The target was a DNA-binding protein from Enterobacteriaceae, or possibly one domain of it, with the sequence: MALNQAEEEILERKTARWVYEQGRGVTAKEVAKRFRLHIHMARLVIHRIMRRTDGIRCELLGTYEKTRGGSRLVKYFSVIYLPKEYQPKGSKTERYPDNER

The starting binder was a nanobody of 121 residues: DVQLVESGGGLVQPGGSLRLSCAASGFTSNNYVMGWFRQAPGKEREFIGSINVTMGKTFYAVSEKGRFTISRDNSKNTLYLQMNSLRPEDTAVYYCAAADLFGDSDYGDYWGQGTLVTVSS

Modelled complex:
Amino acid sequence: MALNQAEEEILERKTARWVYEQGRGVTAKEVAKRFRLHIHMARLVIHRIMRRTDGIRCELLGTYEKTRGGSRLVKYFSVIYLPKEYQPKGSKTERYPDNER
Amino acid sequence: DVQLVESGGGLVQPGGSLRLSCAASGFTSNNYVMGWFRQAPGKEREFIGSINVTMGKTFYAVSEKGRFTISRDNSKNTLYLQMNSLRPEDTAVYYCAAADLFGDSDYGDYWGQGTLVTVSS
């Protein structure tokens, strides 16, 4: 791996945000394409997001693809909840009353 | 290594019910999904449904039938397929499959040997 720990954290957060924003499951191939990663690295990033303990909630879901030999199980990765600290500045949130004292 | 072992197949009358089991062993984490497939004689293998092992979320390919239910025993890494209102066209070998996040592909690489379900008219 060529990334240092800080670079890995940035990539994990960007990836989790992007997956969350898709509103659906994605494959490792889609992650690799989006972030220009080798497929092995995309799978590592997904794994690291799934192992986090900081409130990002994820799931892995299986669906299928039809092939000439029949259907095969396909893995999809979703981000179900993204904590506010991982959302972009100025992202929409409910405003509390004007009491910014 | 991962092993999947199906059981519960057999001969059943039309309109009957059967519960299939798939015992999974050898996974080192909870980062996998499991699913059920079947293959009738002379036909291609088809997907029935899947379940995420951490959240219990299911997905069904044949949901319009409403006859099959997938569930999991959280304590035993055992996947179930409850089949109700069985018909002769449900006669097939039923397979359990699993996909580990750390596999080398987006596909499930682990298959059981199958269990035969025969629904006789």

Residues are numbered sequentially along each chain, not by an antibody scheme. All structures were computed, so every effect on binding is a prediction rather than a measurement.

The site combined a helical patch, including Arg43, His47 and Met50, with strands around Glu59 to Tyr64 and Ser71 to Lys75. Initially, the binder's CDR2 lay along the first of these stretches, while CDR3 spanned the helix and the second. Framework residues Phe37 and Phe47 added packing against the strands.

Applied to the starting binder, V33Q was predicted to be detrimental to binding. Val33 in CDR1 had rested against target Leu60, Leu61, Gly62 and Leu73. A longer, polar side chain may have suited this nonpolar patch poorly in the starting arrangement, although no reliable pose was available to confirm it.

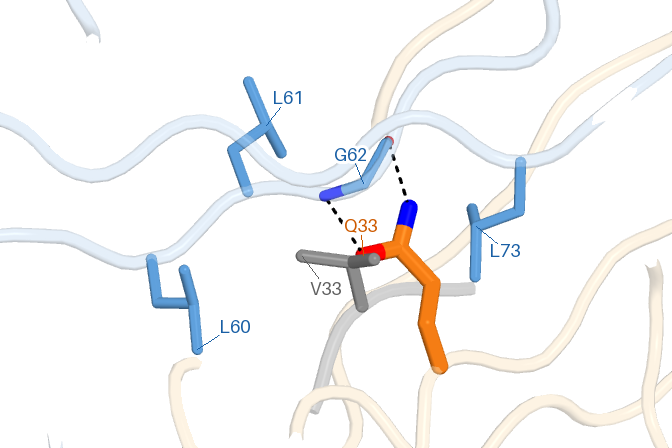
V33Q is shown with the old side chain in gray, the new one in orange, and target Leu60, Leu61, Gly62 and Leu73 in blue. The close-ups each come from a single predicted structure, whose polar contacts are dashed; the text counts only contacts that most of the models share.

N31I/F102L seemed, in the model, to hurt binding. Binder Asn31 had touched target Met50, and Phe102 had lain against target His47. Losing the aromatic ring may have mattered, but the two substitutions could not be separated.

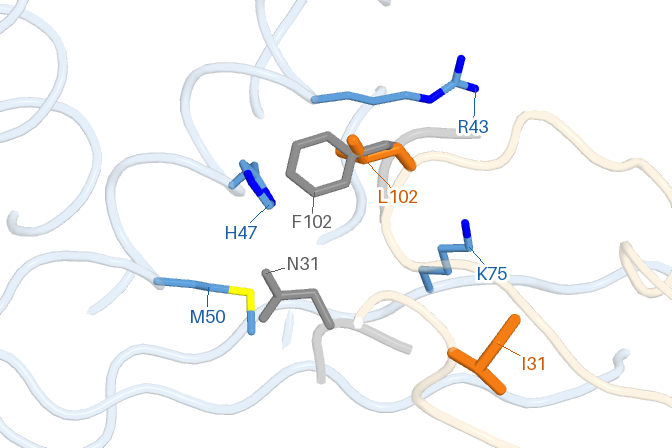
N31I/F102L is shown with target Arg43, His47, Met50 and Lys75.

The next candidate, M55S, was predicted to help binding and became the running best. Met55 in CDR2 had only grazed target Cys58 and Glu59, and serine made no lasting contact. Elsewhere, binder Phe102 gained packing against Met50 and the Gly103 backbone bonded to Lys75, while Ala99 and Leu101 lost their packing against target Lys75 and His47, respectively. Any benefit was therefore probably indirect.

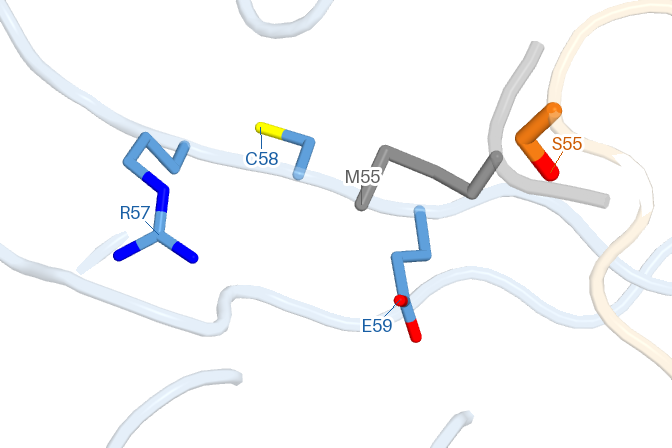
M55S is shown near target Arg57, Cys58 and Glu59.

Introduced into the new running best, V33Q produced a large loss in predicted binding. Valine had packed against target Leu61 and Leu73 here, and glutamine again left the complex poorly defined, suggesting that M55S had not helped to accommodate it.

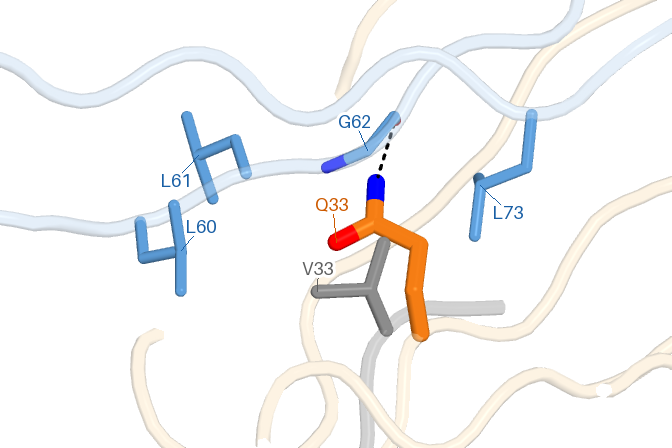
V33Q appears beside target Leu60, Leu61, Gly62 and Leu73.

With S105F, the binder was expected to bind far less avidly. Ser105 in CDR3 had bonded to target Lys75 through its backbone. Phenylalanine could in principle keep that bond, so the contact alone did not explain the loss.

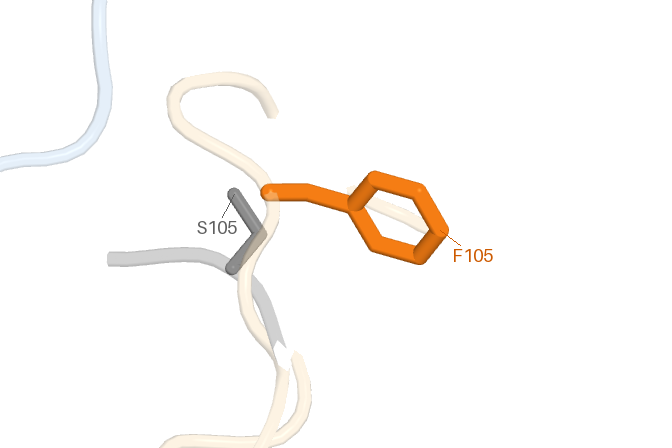
S105F is shown with no target residue close enough to be drawn.

S50T/Y107S rendered the binder less potent in the prediction. Binder Ser50 had hydrogen-bonded to the backbone of target Gly62, while Tyr107 had bonded to target Lys29 and Glu65 and packed against Glu65, Arg72 and Val74. Serine could hardly match the reach of tyrosine, though threonine's added methyl group may also have contributed.

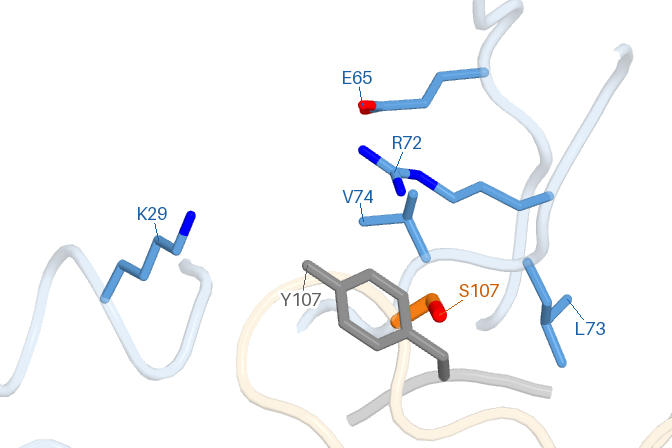
Y107S is shown with target Lys29, Glu65, Arg72 and Val74.

S105W was predicted to be strongly detrimental. As with phenylalanine, a large aromatic group replaced serine and the binder could not be placed with confidence. Bulk here may disturb the loop shape that presents the backbone to target Lys75.

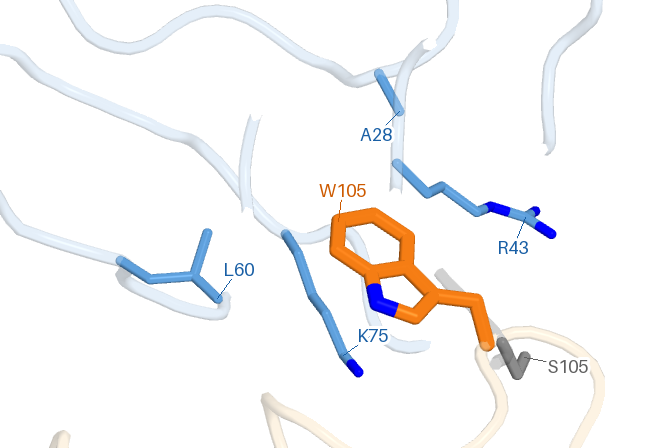
S105W appears with target Ala28, Arg43, Leu60 and Lys75.

S50E seemed to hurt modelled binding severely. The binder's small serine had sat directly against target Gly62, bonded to its backbone. Glutamate probably demanded more room and brought a charge into a confined space.

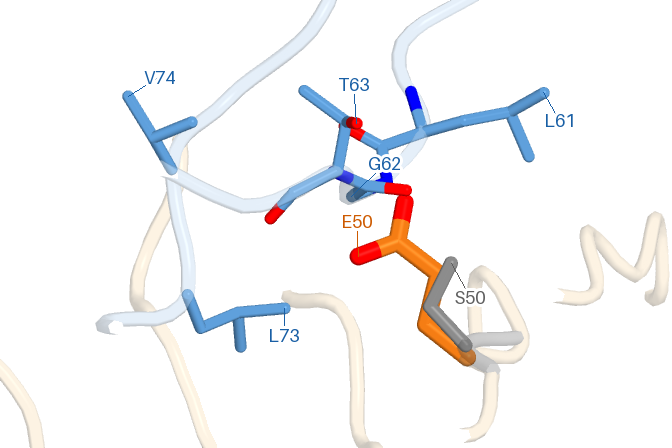
S50E is laid onto the earlier design's pose, near target Leu61, Gly62 and Thr63.

S105F/G108S was computed to weaken binding greatly. Both binder positions had used their main chains, Ser105 to reach target Lys75 and Gly108 to pair with the backbone of target Leu73. Because S105F alone had already been very costly, the result said little about G108S.

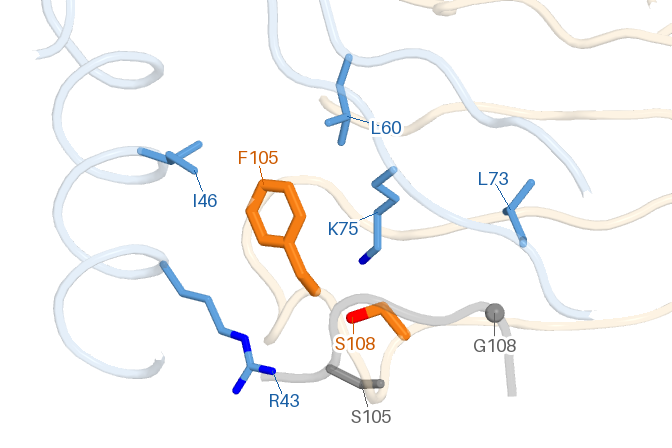
S105F/G108S is shown with target Arg43, Leu73 and Lys75.

Introduced into the running best, F102V/D106S produced a large predicted loss. Binder Phe102 had covered His47, Met50 and Arg51 on the target helix, and Asp106 had formed a salt bridge with target Arg43. Shorter hydrophobic reach and the missing charge were both plausible causes.

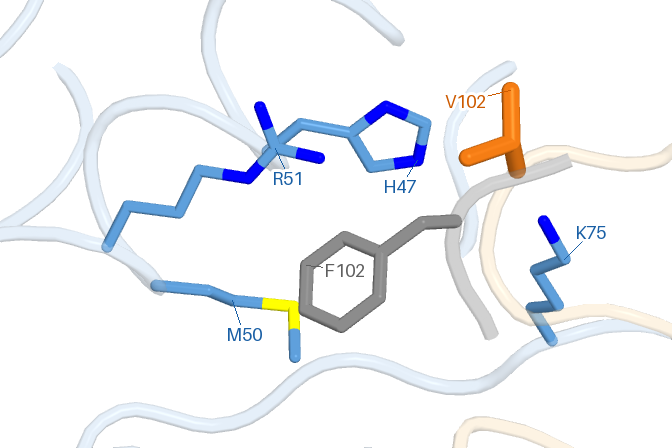
F102V is laid onto the earlier design's pose, beside target His47, Met50 and Arg51.

With D100Y/D106K, the binder was expected to hold the target far less tightly. Both aspartates had made backbone bonds to target Lys75. Lysine at 106 would replace attraction to target Arg43 with repulsion, although the tyrosine's share of the loss remained unknown.

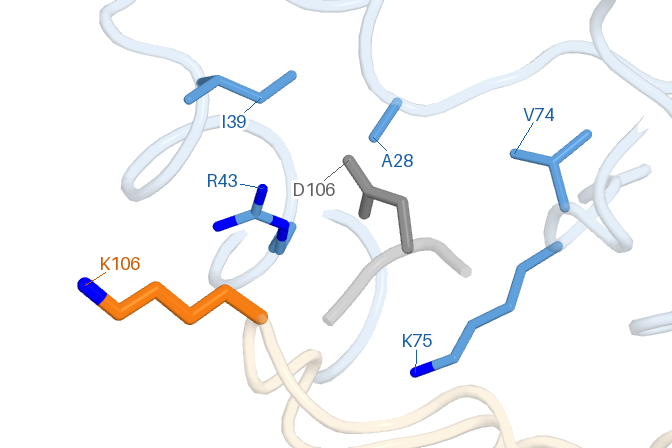
D106K is laid onto the earlier design's pose, near target Arg43, Val74 and Lys75.

F102W/D104S lowered predicted potency relative to the running best. Tryptophan enlarged the ring facing the target helix, while serine removed a negative charge from a residue whose backbone had bonded to target Arg43. Without a dependable pose, neither could be singled out.

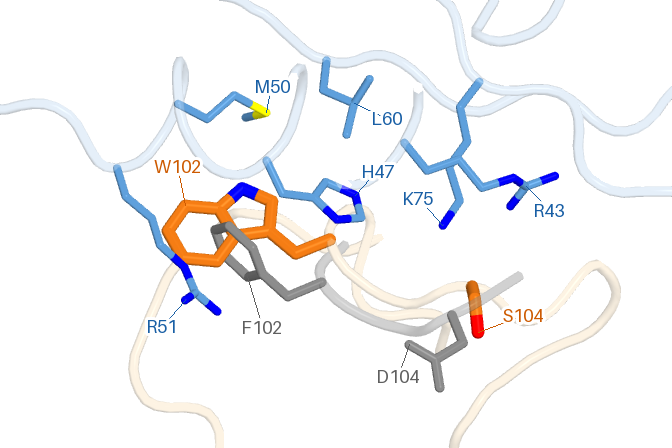
F102W/D104S appears with target Arg43, His47, Met50 and Arg51.

Applied to the same binder, K57H/D104G was predicted to be detrimental. Lys57 in CDR2 had formed a salt bridge with target Glu59 and lain against Leu61. The shorter, mostly neutral histidine would replace it poorly, and glycine may also have loosened CDR3.

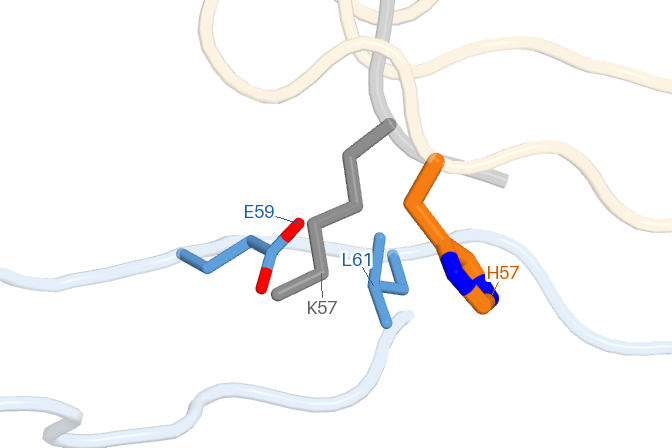
K57H is shown beside target Glu59 and Leu61.

G108F seemed, in the model, to help binding, and it was carried forward with M55S. Glycine's backbone bond to target Leu73 gave way to side-chain packing against Tyr64 and Leu73, and the pose shifted. Binder Asn52 gained contacts with target Leu61 and Gly62, and Leu101 with target Lys75, while Val33 left target Leu61 and Phe37 left target Ser71 and Arg72. The new packing, with a ring set against aromatic and aliphatic partners, apparently outweighed what was lost.

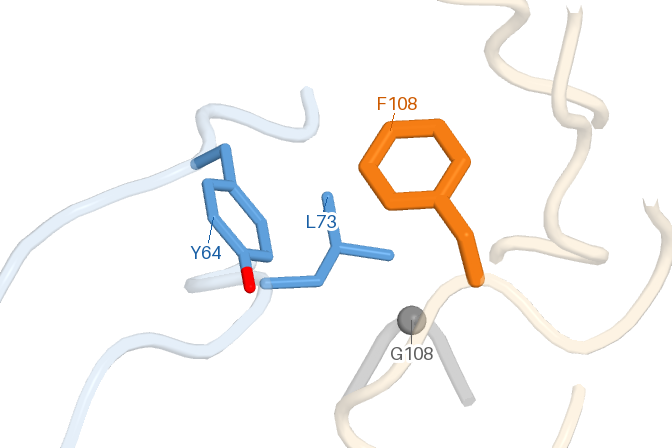
G108F is shown with target Tyr64 and Leu73.

N52F was computed to impair binding greatly. Binder Asn52 had packed against target Leu61 and hydrogen-bonded to the Gly62 backbone. Phenylalanine touched both residues but could not supply that bond, and binder Phe59 lost contact with target Thr63. Gains elsewhere, including a salt bridge from binder Glu44 to target Lys66, evidently did not compensate.

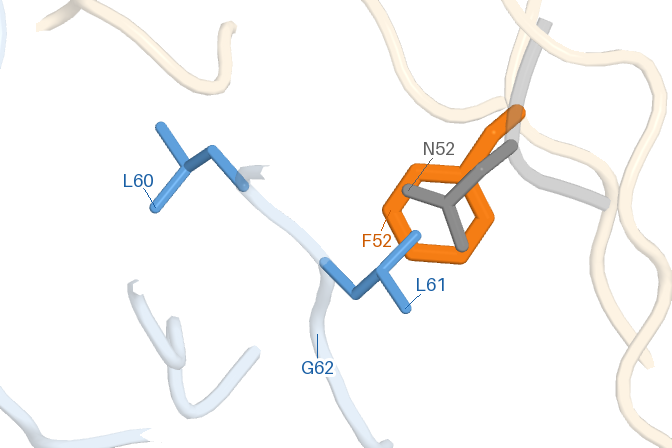
N52F appears beside target Leu60, Leu61 and Gly62.

Introduced into the running best, V33Q/F102M produced a gain in predicted binding, and both substitutions were kept. Val33 by then touched only target Leu73, whereas glutamine packed against Gly62 and bonded to its backbone. Binder Asn52 moved its bond from Gly62 to the target's Leu60 backbone, and Asp106 gained a salt bridge with target Lys75. Met102 retained target His47 and Met50 but not Leu60. The shift accompanying G108F may explain why a twice unfavorable glutamine now fitted, but its effect was not isolated from that of F102M.

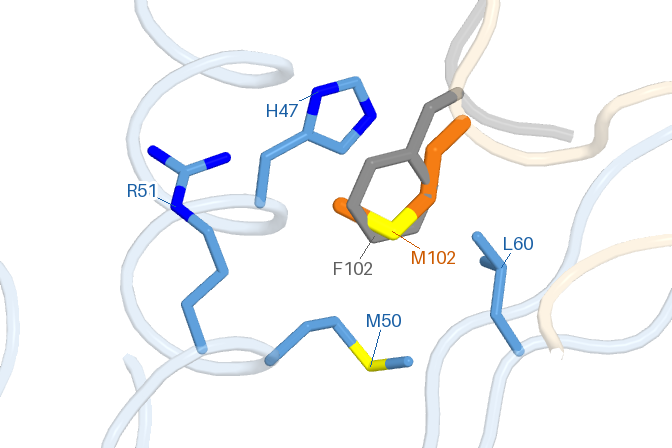
F102M is shown with target His47, Met50, Arg51 and Leu60.

With S55T/D106F, the binder was expected to bind far less avidly. Binder Asp106 had formed salt bridges with target Arg43, Arg72 and Lys75. Phenylalanine kept the backbone bond to target Leu73 and lay against both arginines, while Thr55 touched target Glu59. Such packing was probably a poor exchange for the charge.

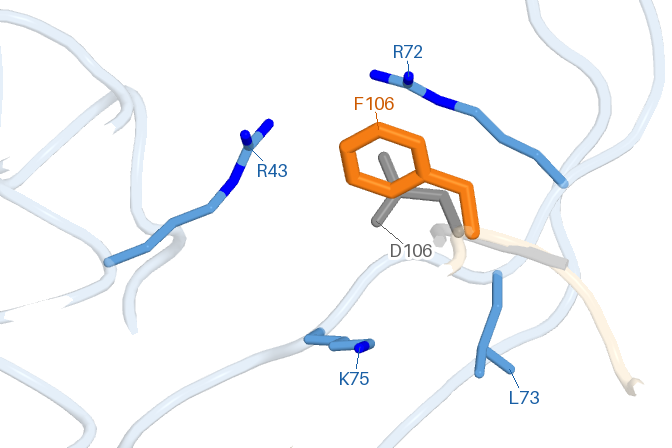
D106F appears among target Arg43, Arg72, Leu73 and Lys75.

S55N/G103N rendered the binder far less potent in the prediction. Asn55 hydrogen-bonded to target Glu59, but binder Lys57 lost its salt bridge to that residue. Asn103 preserved the backbone bond to target Lys75, yet binder Asp106 lost its bridges to Arg72 and Lys75. The disrupted charge pairs offered a likely explanation, though neither substitution was tested alone.

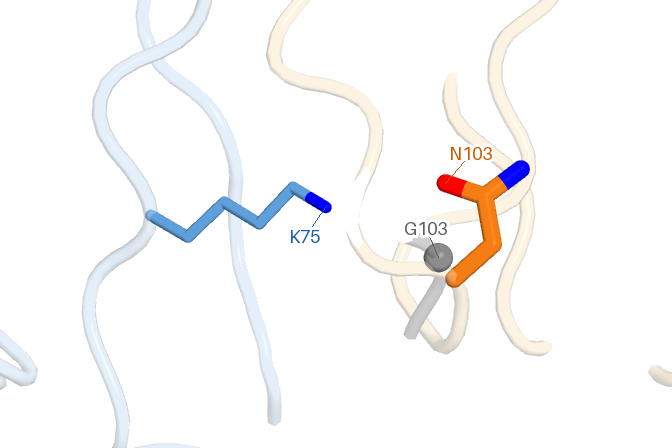
G103N is shown beside target Lys75.

The best design overall carried V33Q/M55S/F102M/G108F and ranked far above the start in predicted binding, with moderate confidence in its modelled interface. Its sequence was: DVQLVESGGGLVQPGGSLRLSCAASGFTSNNYQMGWFRQAPGKEREFIGSINVTSGKTFYAVSEKGRFTISRDNSKNTLYLQMNSLRPEDTAVYYCAAADLMGDSDYFDYWGQGTLVTVSS

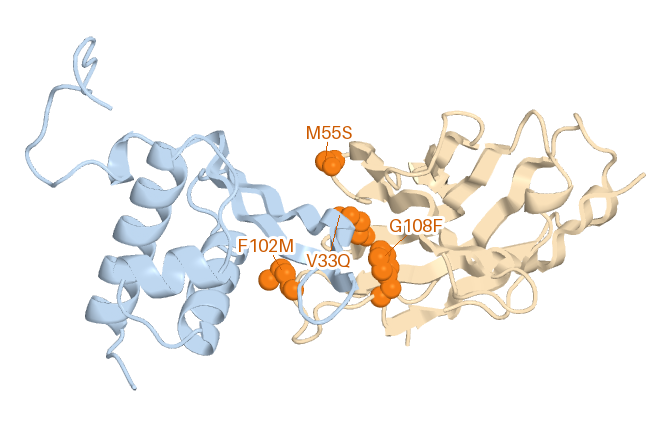
The whole final complex is shown with the target in pale blue, the binder in pale orange and the side chains that differ from the start as orange spheres.

Taken together, the predictions favored a binder that matched the target's charges, with Asp106 facing target Arg43, Arg72 and Lys75, and Lys57 facing target Glu59. They favored hydrophobic side chains in CDR3: Phe108 against target Tyr64 and Leu73, Leu101 against target Leu60 and Leu61, and methionine or phenylalanine at 102 against the helix. The target backbone at Leu60 and Gly62 was best served by the binder amides Asn52 and Gln33, the latter only alongside Phe108 and Met102. Small residues were preferred at binder positions 50, 55, 103 and 105, although the evidence for 103 came only from a paired substitution. The predictions argued most clearly against aromatic bulk at 52 or 105 and glutamate at 50, and every candidate that removed the negative charge at 106 ranked far lower.